# Variants of a minibinder against the ribonuclease P protein component

The target is the ribonuclease P protein component from Bacteroidota.

Target sequence: MSNGPFTLSAAERLKSKKDIDTLFRQGEAFFVYPFKVFYTFKPTQHPALQMGVSAPKKLFRQSVQRNYLKRLVREAYRLQKPALQQIQQSEGLQLQLMLVYATTGKFTYDKVYHSIGNILDKLIKKAHPGDVGDAKKEA

Starting minibinder: DENEPEEEITAEDIPDGPIFMAYAAYMDARHPEEKAANGGKDDGVVEELLPPEVLELIRQIMLKMVLKEIDREEAAAANQ

Predicted complex (target, then binder):
Amino acid sequence: MSNGPFTLSAAERLKSKKDIDTLFRQGEAFFVYPFKVFYTFKPTQHPALQMGVSAPKKLFRQSVQRNYLKRLVREAYRLQKPALQQIQQSEGLQLQLMLVYATTGKFTYDKVYHSIGNILDKLIKKAHPGDVGDAKKEA
Amino acid sequence: DENEPEEEITAEDIPDGPIFMAYAAYMDARHPEEKAANGGKDDGVVEELLPPEVLELIRQIMLKMVLKEIDREEAAAANQ
Repeated sequence: MSNGPFTLSAAERLKSKKDIDTLFRQGEAFFVYPFKVFYTFKPTQHPALQMGVSAPKKLFRQSVQRNYLKRLVREAYRLQKPALQQIQQSEGLQLQLMLVYATTGKFTYDKVYHSIGNILDKLIKKAHPGDVGDAKKEA
Repeated sequence: DENEPEEEITAEDIPDGPIFMAYAAYMDARHPEEKAANGGKDDGVVEELLPPEVLELIRQIMLKMVLKEIDREEAAAANQ
């Protein structure tokens, strides 16, 4: 069964509390407005690409607002992930990332789309063979 | 406000709100939109000016917030 390059399945969502705890304990981080981004790369025989997004109640009090903001990220990610996903698959990586809205500015879809693009571009550069070169060996 | 109206609050969690809001205000005020000459890549440079211990506090606060968010989502799903 083939998945389209722009779909976002349930298996691609980071929801496991244990995985999230491990991600925050062991992961690297960077900031790209309006997001704080946490991520890990791990060599594996079962490659996966999982993304989670958080819209904190402390910044966004209404659940409708939080759900909307998370949908913006998921849509922008879904459309732009194929390049990262291709590298993750070809290099046999378990890649997990969490995006946390960390500012109160105005968030149009266009700004979110551009920010997600920058985030994924950074992740692609960090996933380059120089950082995880041994991951390609028989995973 | 039923079982856990907000969060699993501890003495270590009491300052989390103000610290997180100060961080958010800091990053928002210094967003480089007006600094297009920097190529849009200086967000990381602005954050790296913060002391490492502050960044570690933010990481821990965000972990708590995300885990509580998951708990709320699981509770909502269980009620459906």

All structures and outcomes here come from computation, and none has been measured in an experiment.

## Contacts near the target's Tyr33, Lys57 and Lys70

For the D43E/E69R variant, binding to the target probably persists about unchanged. The binder's Asp43 lies against the target's Phe31 and Tyr33 and hydrogen-bonds to the Tyr33 backbone, whereas Glu43 only grazes the target's Asn118. The binder's Glu69 hydrogen-bonds to the target's Ser54 and forms a salt bridge with Lys70, while Arg69 puts a like charge beside that lysine. These losses do not explain the even result. The starting design remains the incumbent.

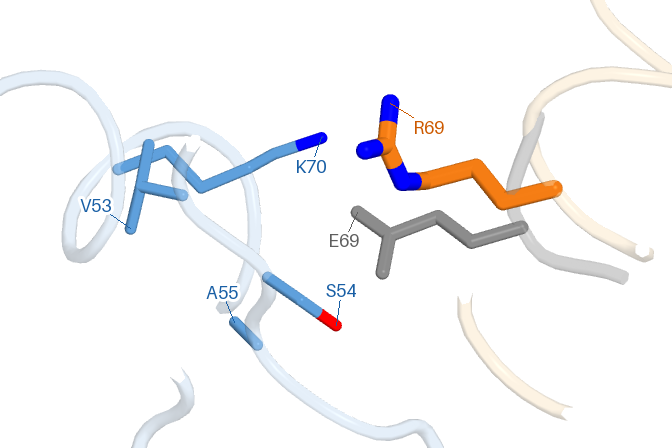
E69R near the target's Ser54 and Lys70, with the old side chain in gray, the new one in orange and target residues in blue. Only one of the repeated predictions is pictured each time, with dashes for its possible hydrogen bonds; the text counts only contacts that most of the models share.

The Y23D/D28A variant's predicted grip on the target is much looser than before. The binder's Asp28, in the first helix, hydrogen-bonds to the target's Tyr33 and rests on Thr103, but alanine scarcely reaches either. Position 23 makes only glancing contact as tyrosine or aspartate. The binder's Glu47 also loses its salt bridge to the target's Lys36, suggesting that the disturbance spreads to the loop between the helices. Neither change is kept.

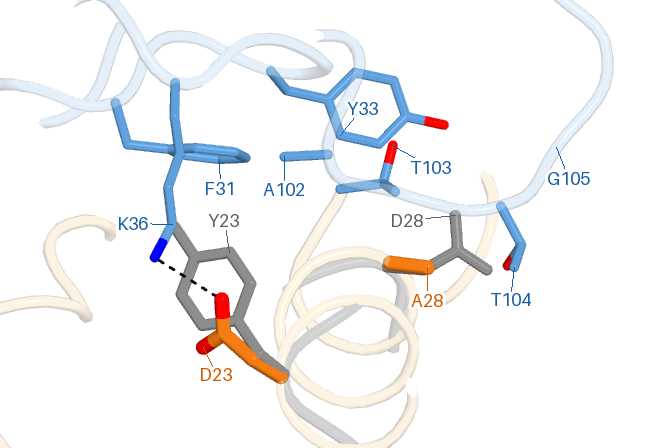
Y23D and D28A with the target's Phe31, Tyr33, Lys36 and Thr103.

When R59E and R72W are modeled, the complex is strongly destabilized, and the binder has no reliable placement. Its Arg59, in the second helix, hydrogen-bonds to the backbone of the target's Phe24 and Gly27 and lies against Phe24 and Phe38. Glutamate cannot donate such bonds to backbone carbonyls, which may explain the loss. However, the bulky tryptophan replacing the binder's Arg72, next to the target's Lys57, could also contribute. The incumbent stands.

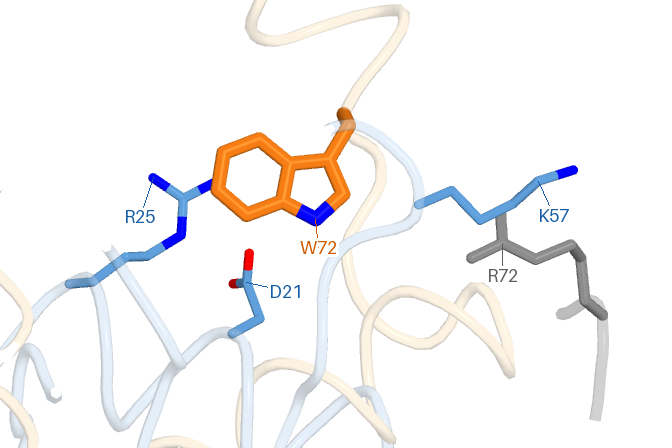
R72W with the target's Asp21, Arg25 and Lys57.

For the M27W/R72T variant, binding probably deteriorates sharply. The binder's Met27 rests on the target's Phe31 and its Arg72 on Lys57, and neither replacement keeps a lasting contact. Threonine removes a like charge near Lys57, yet any benefit is outweighed. The binder's Phe20 and Met21 also lose contacts in the target's Lys58–Leu59 loop, so the first helix may be seated less well. Both changes are dropped.

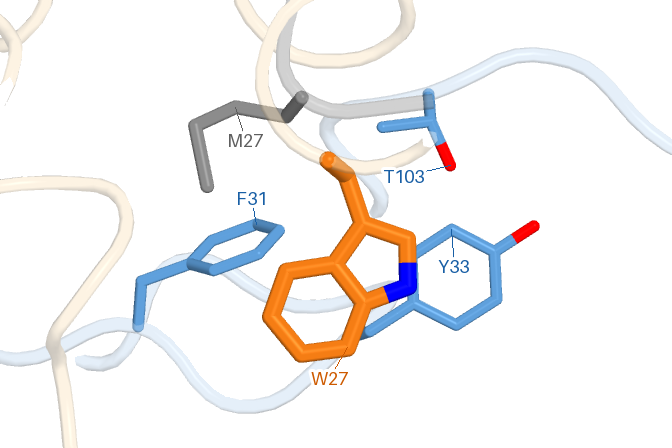
M27W with the target's Phe31, Tyr33 and Thr103.

## The second helix and the loop before it

The M62L/E69L variant's expected grip is far looser than the incumbent's, with no dependable binding position. The binder's Met62 lies across the target's Lys36, Phe38 and Val100, a strand surface that may suit flexible methionine better than branched leucine. Leucine at 69 can neither hydrogen-bond to the target's Ser54 nor pair with Lys70. The two effects cannot be separated, and the variant is set aside.

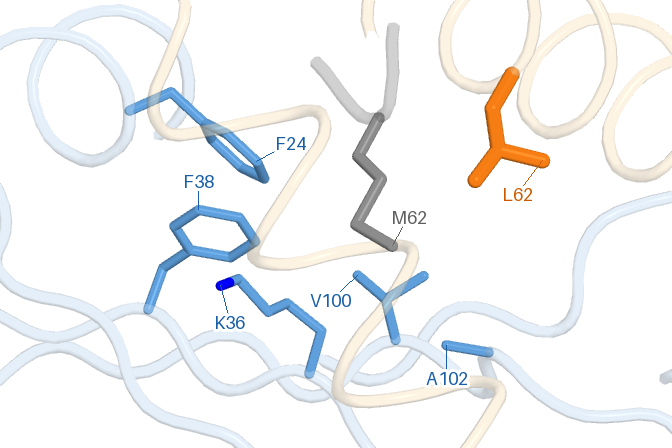
M62L with the target's Lys36, Phe38 and Val100.

Modeling E7D with E73R destabilizes the complex severely, leaving its arrangement uncertain. The binder's Glu7 sits in a loop with no persistent target contact, while its Glu73 forms a salt bridge with the target's Lys70. Reversing the charge at 73 would turn attraction into repulsion and is the likelier cause, although it is not tested alone. The incumbent is retained.

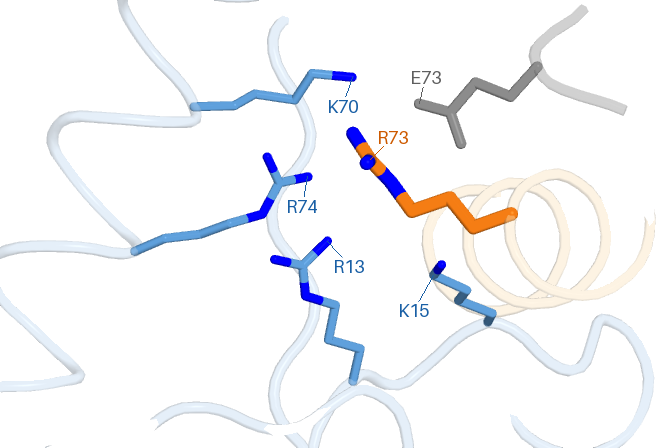
E73R with the target's Arg13, Lys15, Lys70 and Arg74.

With E47D and L67A, binding probably deteriorates greatly, and no trustworthy complex emerges. The binder's Glu47, in the connecting loop, touches the target's Phe31 and forms a salt bridge with Lys36, which the shorter aspartate may struggle to reach. The binder's Leu67 covers Lys17 and Ile20 on a target helix, and alanine would leave much of that surface bare. Neither change is adopted.

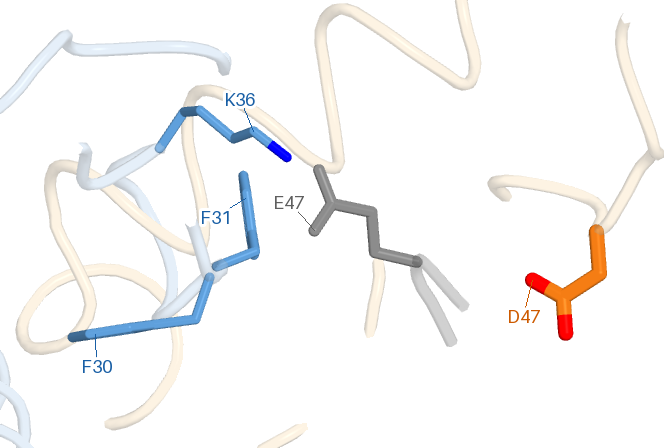
E47D with the target's Phe30, Phe31 and Lys36.

The L67F/N79A variant's predicted grip is tighter than before. The binder's Phe67 keeps leucine's contacts with the target's Lys17 and Ile20 and extends to Asp21, while position 79 makes no steady contact in either form. The connecting loop also rearranges. Its Asp43 and Glu47 leave the target's Phe31, its Val46 lies against that residue and forms a backbone-to-backbone hydrogen bond with it, and its Val45 meets the target's Lys122. The broader ring and the new backbone pairing plausibly both help, though neither change is isolated. This variant becomes the incumbent.

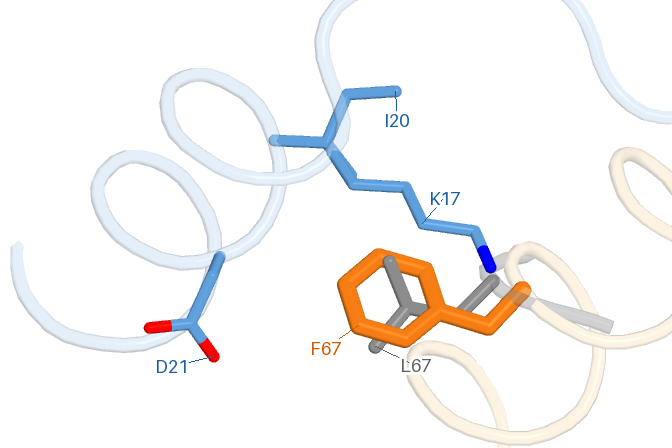
L67F with the target's Lys17, Ile20 and Asp21.

## The target's strand edge and neighboring surfaces

When Y23I and E69R are modeled, the complex is greatly destabilized and lacks a credible arrangement. In this incumbent, the binder's Tyr23 rests on the target's Phe31, and its Glu69 bonds to the target's Ser54, the Ala55 backbone and Lys70. Arg69 was tolerated earlier alongside D43E, so suspicion falls on the loss of the tyrosine ring, although the background now differs. Both changes are discarded.

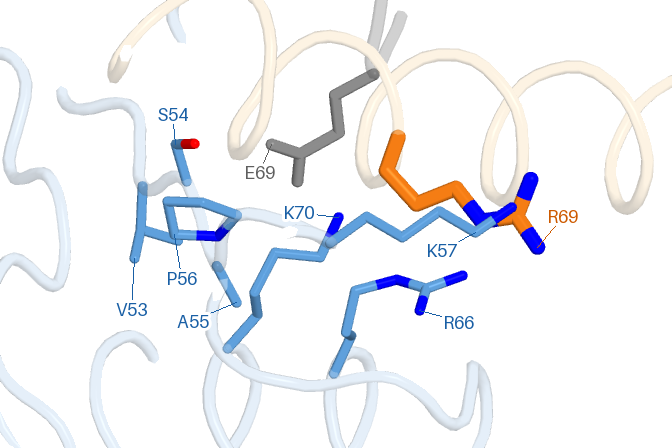
E69R with the target's Ser54, Ala55, Arg66 and Lys70.

For the E48D/I70V variant, binding probably deteriorates. The binder's Glu48 now provides the contact with the target's Phe31 and the salt bridge to Lys36, whereas Asp48 holds no steady contact. The binder's Val70 touches the target's Lys17 just as Ile70 does. Because the binder's Val45 also leaves the target's Lys122, the shortened acid in the loop looks the more likely cause. The incumbent stays.

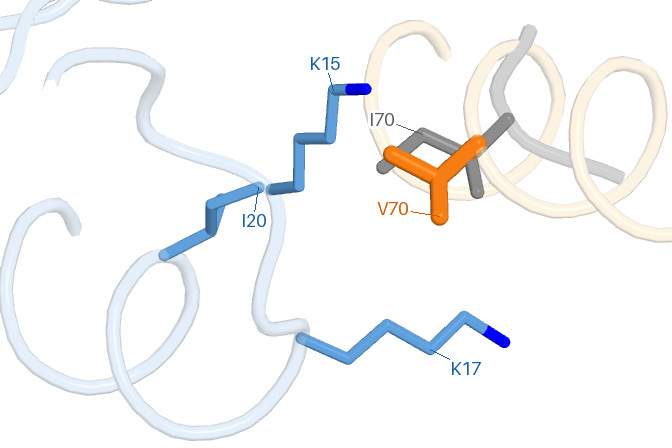
I70V with the target's Lys15, Lys17 and Ile20.

The G44F/F67D variant's computed grip is much looser, and its position on the target is unresolved. The binder's Gly44 skims the target's Phe31, Val32, Tyr33 and Asn118, where a ring could crowd the loop or restrict its backbone. Asp67 would put a charge against the target's hydrophobic Ile20 and near the acidic Asp21, in place of the binder's phenylalanine. Either could be costly, and neither is kept.

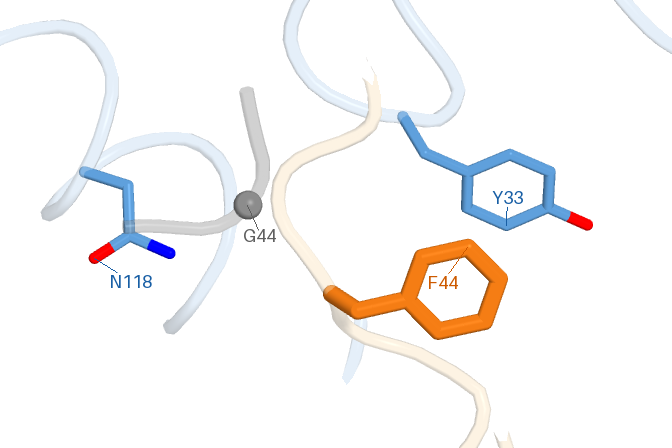
G44F with the target's Tyr33 and Asn118.

In the model carrying M27Q and E69L, the complex is heavily destabilized, with no convincing docked position. Glutamine offers the target's Phe31 a more polar partner than the binder's Met27 does. Leucine at 69 again cannot make glutamate's bonds to the target's Ser54, Ala55 and Lys70. Both Leu69 variants fare badly, which suggests that this polar site disfavors a hydrophobic residue, but each carries a second change. The incumbent holds.

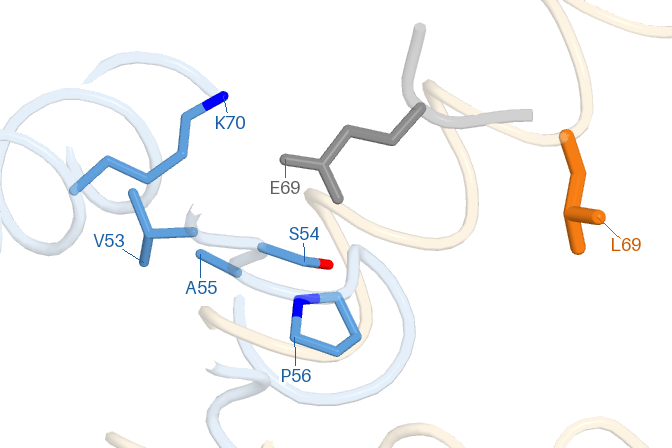
E69L with the target's Ser54, Ala55 and Lys70.

For E48Y combined with R59L, binding probably deteriorates steeply, and the binder cannot be placed with confidence. Tyrosine lacks the charge that pairs the binder's Glu48 with the target's Lys36. Leucine might still pack near the target's Phe24 and Phe38, but it cannot reproduce the hydrogen bonds from the binder's Arg59 to the Phe24 and Gly27 backbone. As with R59E, those bonds may be what is missed. The variant is not taken forward.

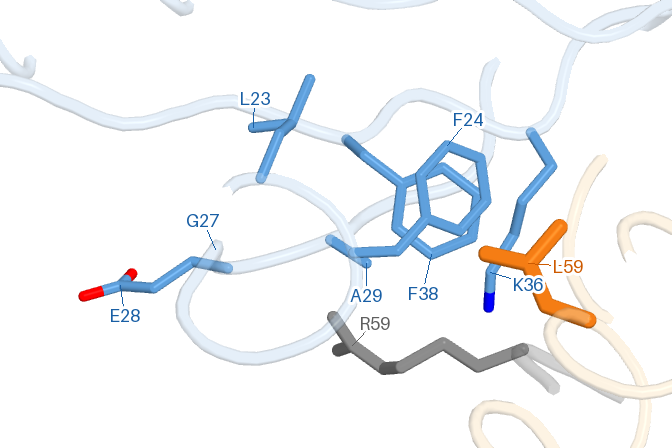
R59L with the target's Phe24, Gly27 and Phe38.

## The first helix and its surroundings

The D28P/F67L variant's predicted grip is far looser than before, and the binder shifts on the target. Its Pro28 gives up aspartate's contact with the target's Thr103, and its Leu67 touches Lys17 and Ile20 without reaching Asp21. The binder's His31 leaves the target's Tyr33, and its Val46 loses the backbone bond to Phe31. Leu67 simply restores the starting residue, so a helix-distorting proline may add to the damage. The incumbent is unchanged.

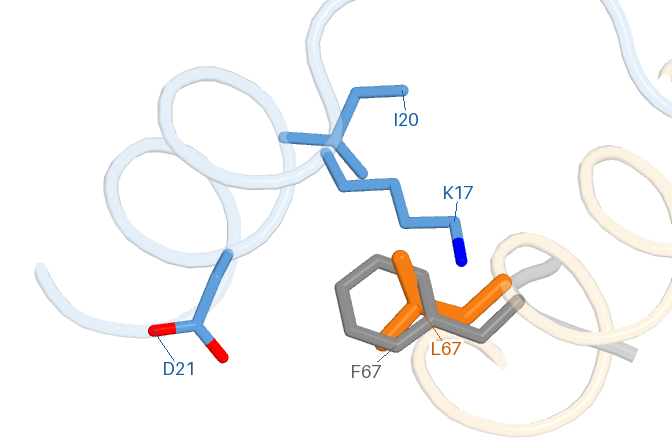
F67L with the target's Lys17, Ile20 and Asp21.

When M27Y and V46F are modeled, the complex is markedly destabilized. The binder's Tyr27 lies against the target's Tyr33 instead of methionine's partner, Phe31. The binder's Phe46 retains neither valine's packing nor its backbone bond with Phe31. The binder's Glu47 returns to the target's Phe31 and Lys36, and its Phe20 gains Ala102, but these contacts apparently do not compensate. Larger rings may fit poorly along this strand edge, and both are dropped.

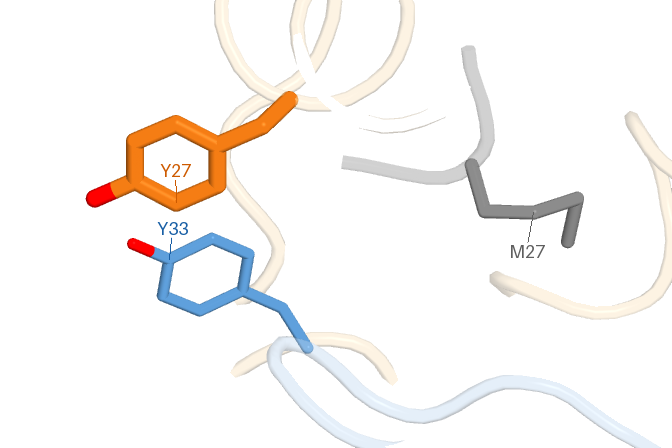
M27Y with the target's Tyr33.

For the M65Y/F67Y variant, binding probably deteriorates drastically, and the model settles on no reliable complex. The binder's Met65 rests on the target's Pro56, where a rigid ring may be hard to accommodate. Tyr67 adds only a hydroxyl to the ring facing the target's Lys17, Ile20 and Asp21, though burying that group without a partner could be costly. The responsible change is unknown, and the incumbent remains.

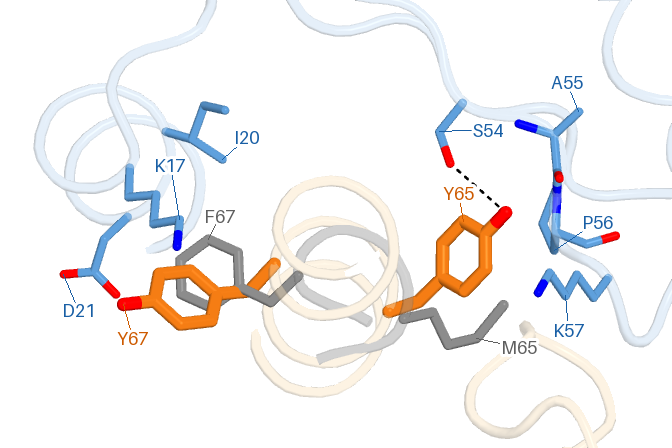
M65Y and F67Y with the target's Lys17, Ile20, Asp21 and Pro56.

The A11D/P32A variant's expected grip is tighter than the incumbent's. Neither binder position, 11 in the N-terminal loop or 32 in the first helix, contacts the target steadily before or after. The binder's Gly44, however, gains a backbone-to-backbone hydrogen bond with the target's Tyr33. Removing the proline may let the helix end and the following loop settle differently, but direct contacts do not show which change matters. Both are carried forward in the new incumbent.

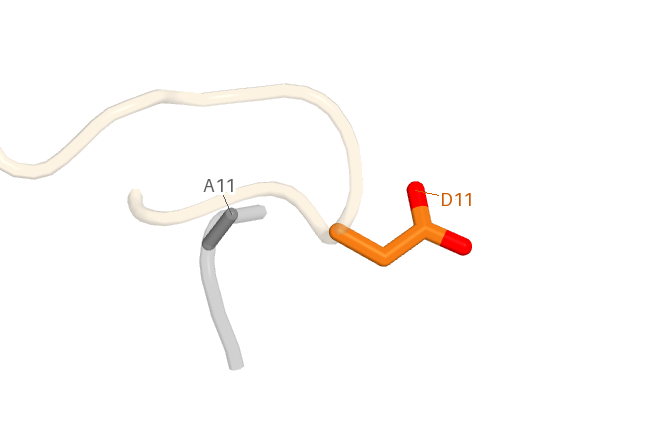
A11D, with no target residue near enough to be drawn.

When D28Q and M65L are modeled, the complex is essentially unaffected. The binder's Gln28 keeps aspartate's contact with the target's Thr103 and adds a hydrogen bond to Thr104. Its Leu65 touches the target's Lys58, where methionine touches Pro56. Both substitutions may be tolerated, or their effects may cancel. The incumbent is kept.

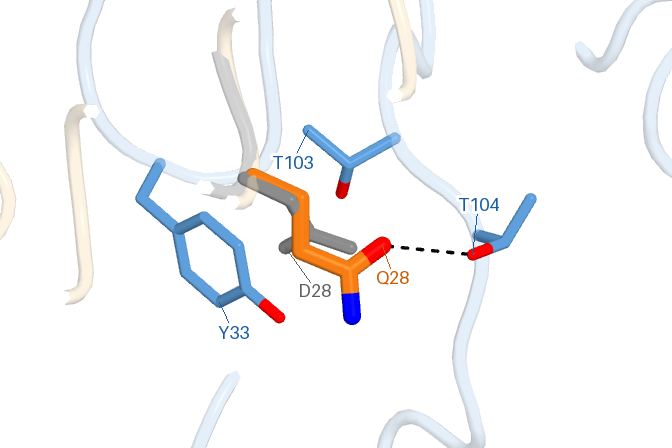
D28Q with the target's Tyr33, Thr103 and Thr104.

## The complete interface

The best design overall carries A11D, P32A, L67F and N79A. It is predicted to bind far better than the starting design, and its interface is modeled with confidence.

Final minibinder: DENEPEEEITDEDIPDGPIFMAYAAYMDARHAEEKAANGGKDDGVVEELLPPEVLELIRQIMLKMVFKEIDREEAAAAAQ

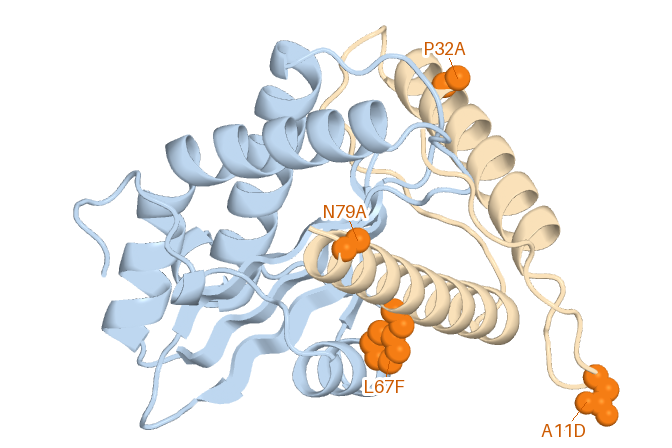
The whole final complex, with the target in pale blue, the binder in pale orange and side chains that differ from the start as orange spheres.

Because every variant pairs two changes, preferences at single positions remain inferences. On the binder's second helix, the predictions favor a hydrophobic stripe of Met62, Leu63, Val66 and Phe67 over the target's Ile20, Phe24, Phe38 and Val100, with an unsubstituted aromatic ring at 67. They also favor a long hydrogen-bond donor, Arg59, against the target's backbone at Phe24 and Gly27. The binder's acids meet the target's lysines: Glu48 pairs with Lys36, Asp71 with Lys17, and Glu73 and Glu69 with Lys70, although Glu69 is replaceable by arginine in one setting.

Along the target's strand edge, the favored designs keep a compact loop whose Gly44 and Val46 pair by backbone with Tyr33 and Phe31. On the binder's first helix, Tyr23 and Met27 are best retained beside the target's Phe31, and position 28 accepts a polar aspartate or glutamine. The binder's Phe20 and Met21 cover the target's Pro56–Leu59 loop, though neither is varied.

The predictions disfavor variants that shorten the loop's salt-bridging glutamate, reverse the charge at 73, replace Arg59, put leucine at 69 or proline at 28, or introduce large rings at binder positions 27, 44 and 46.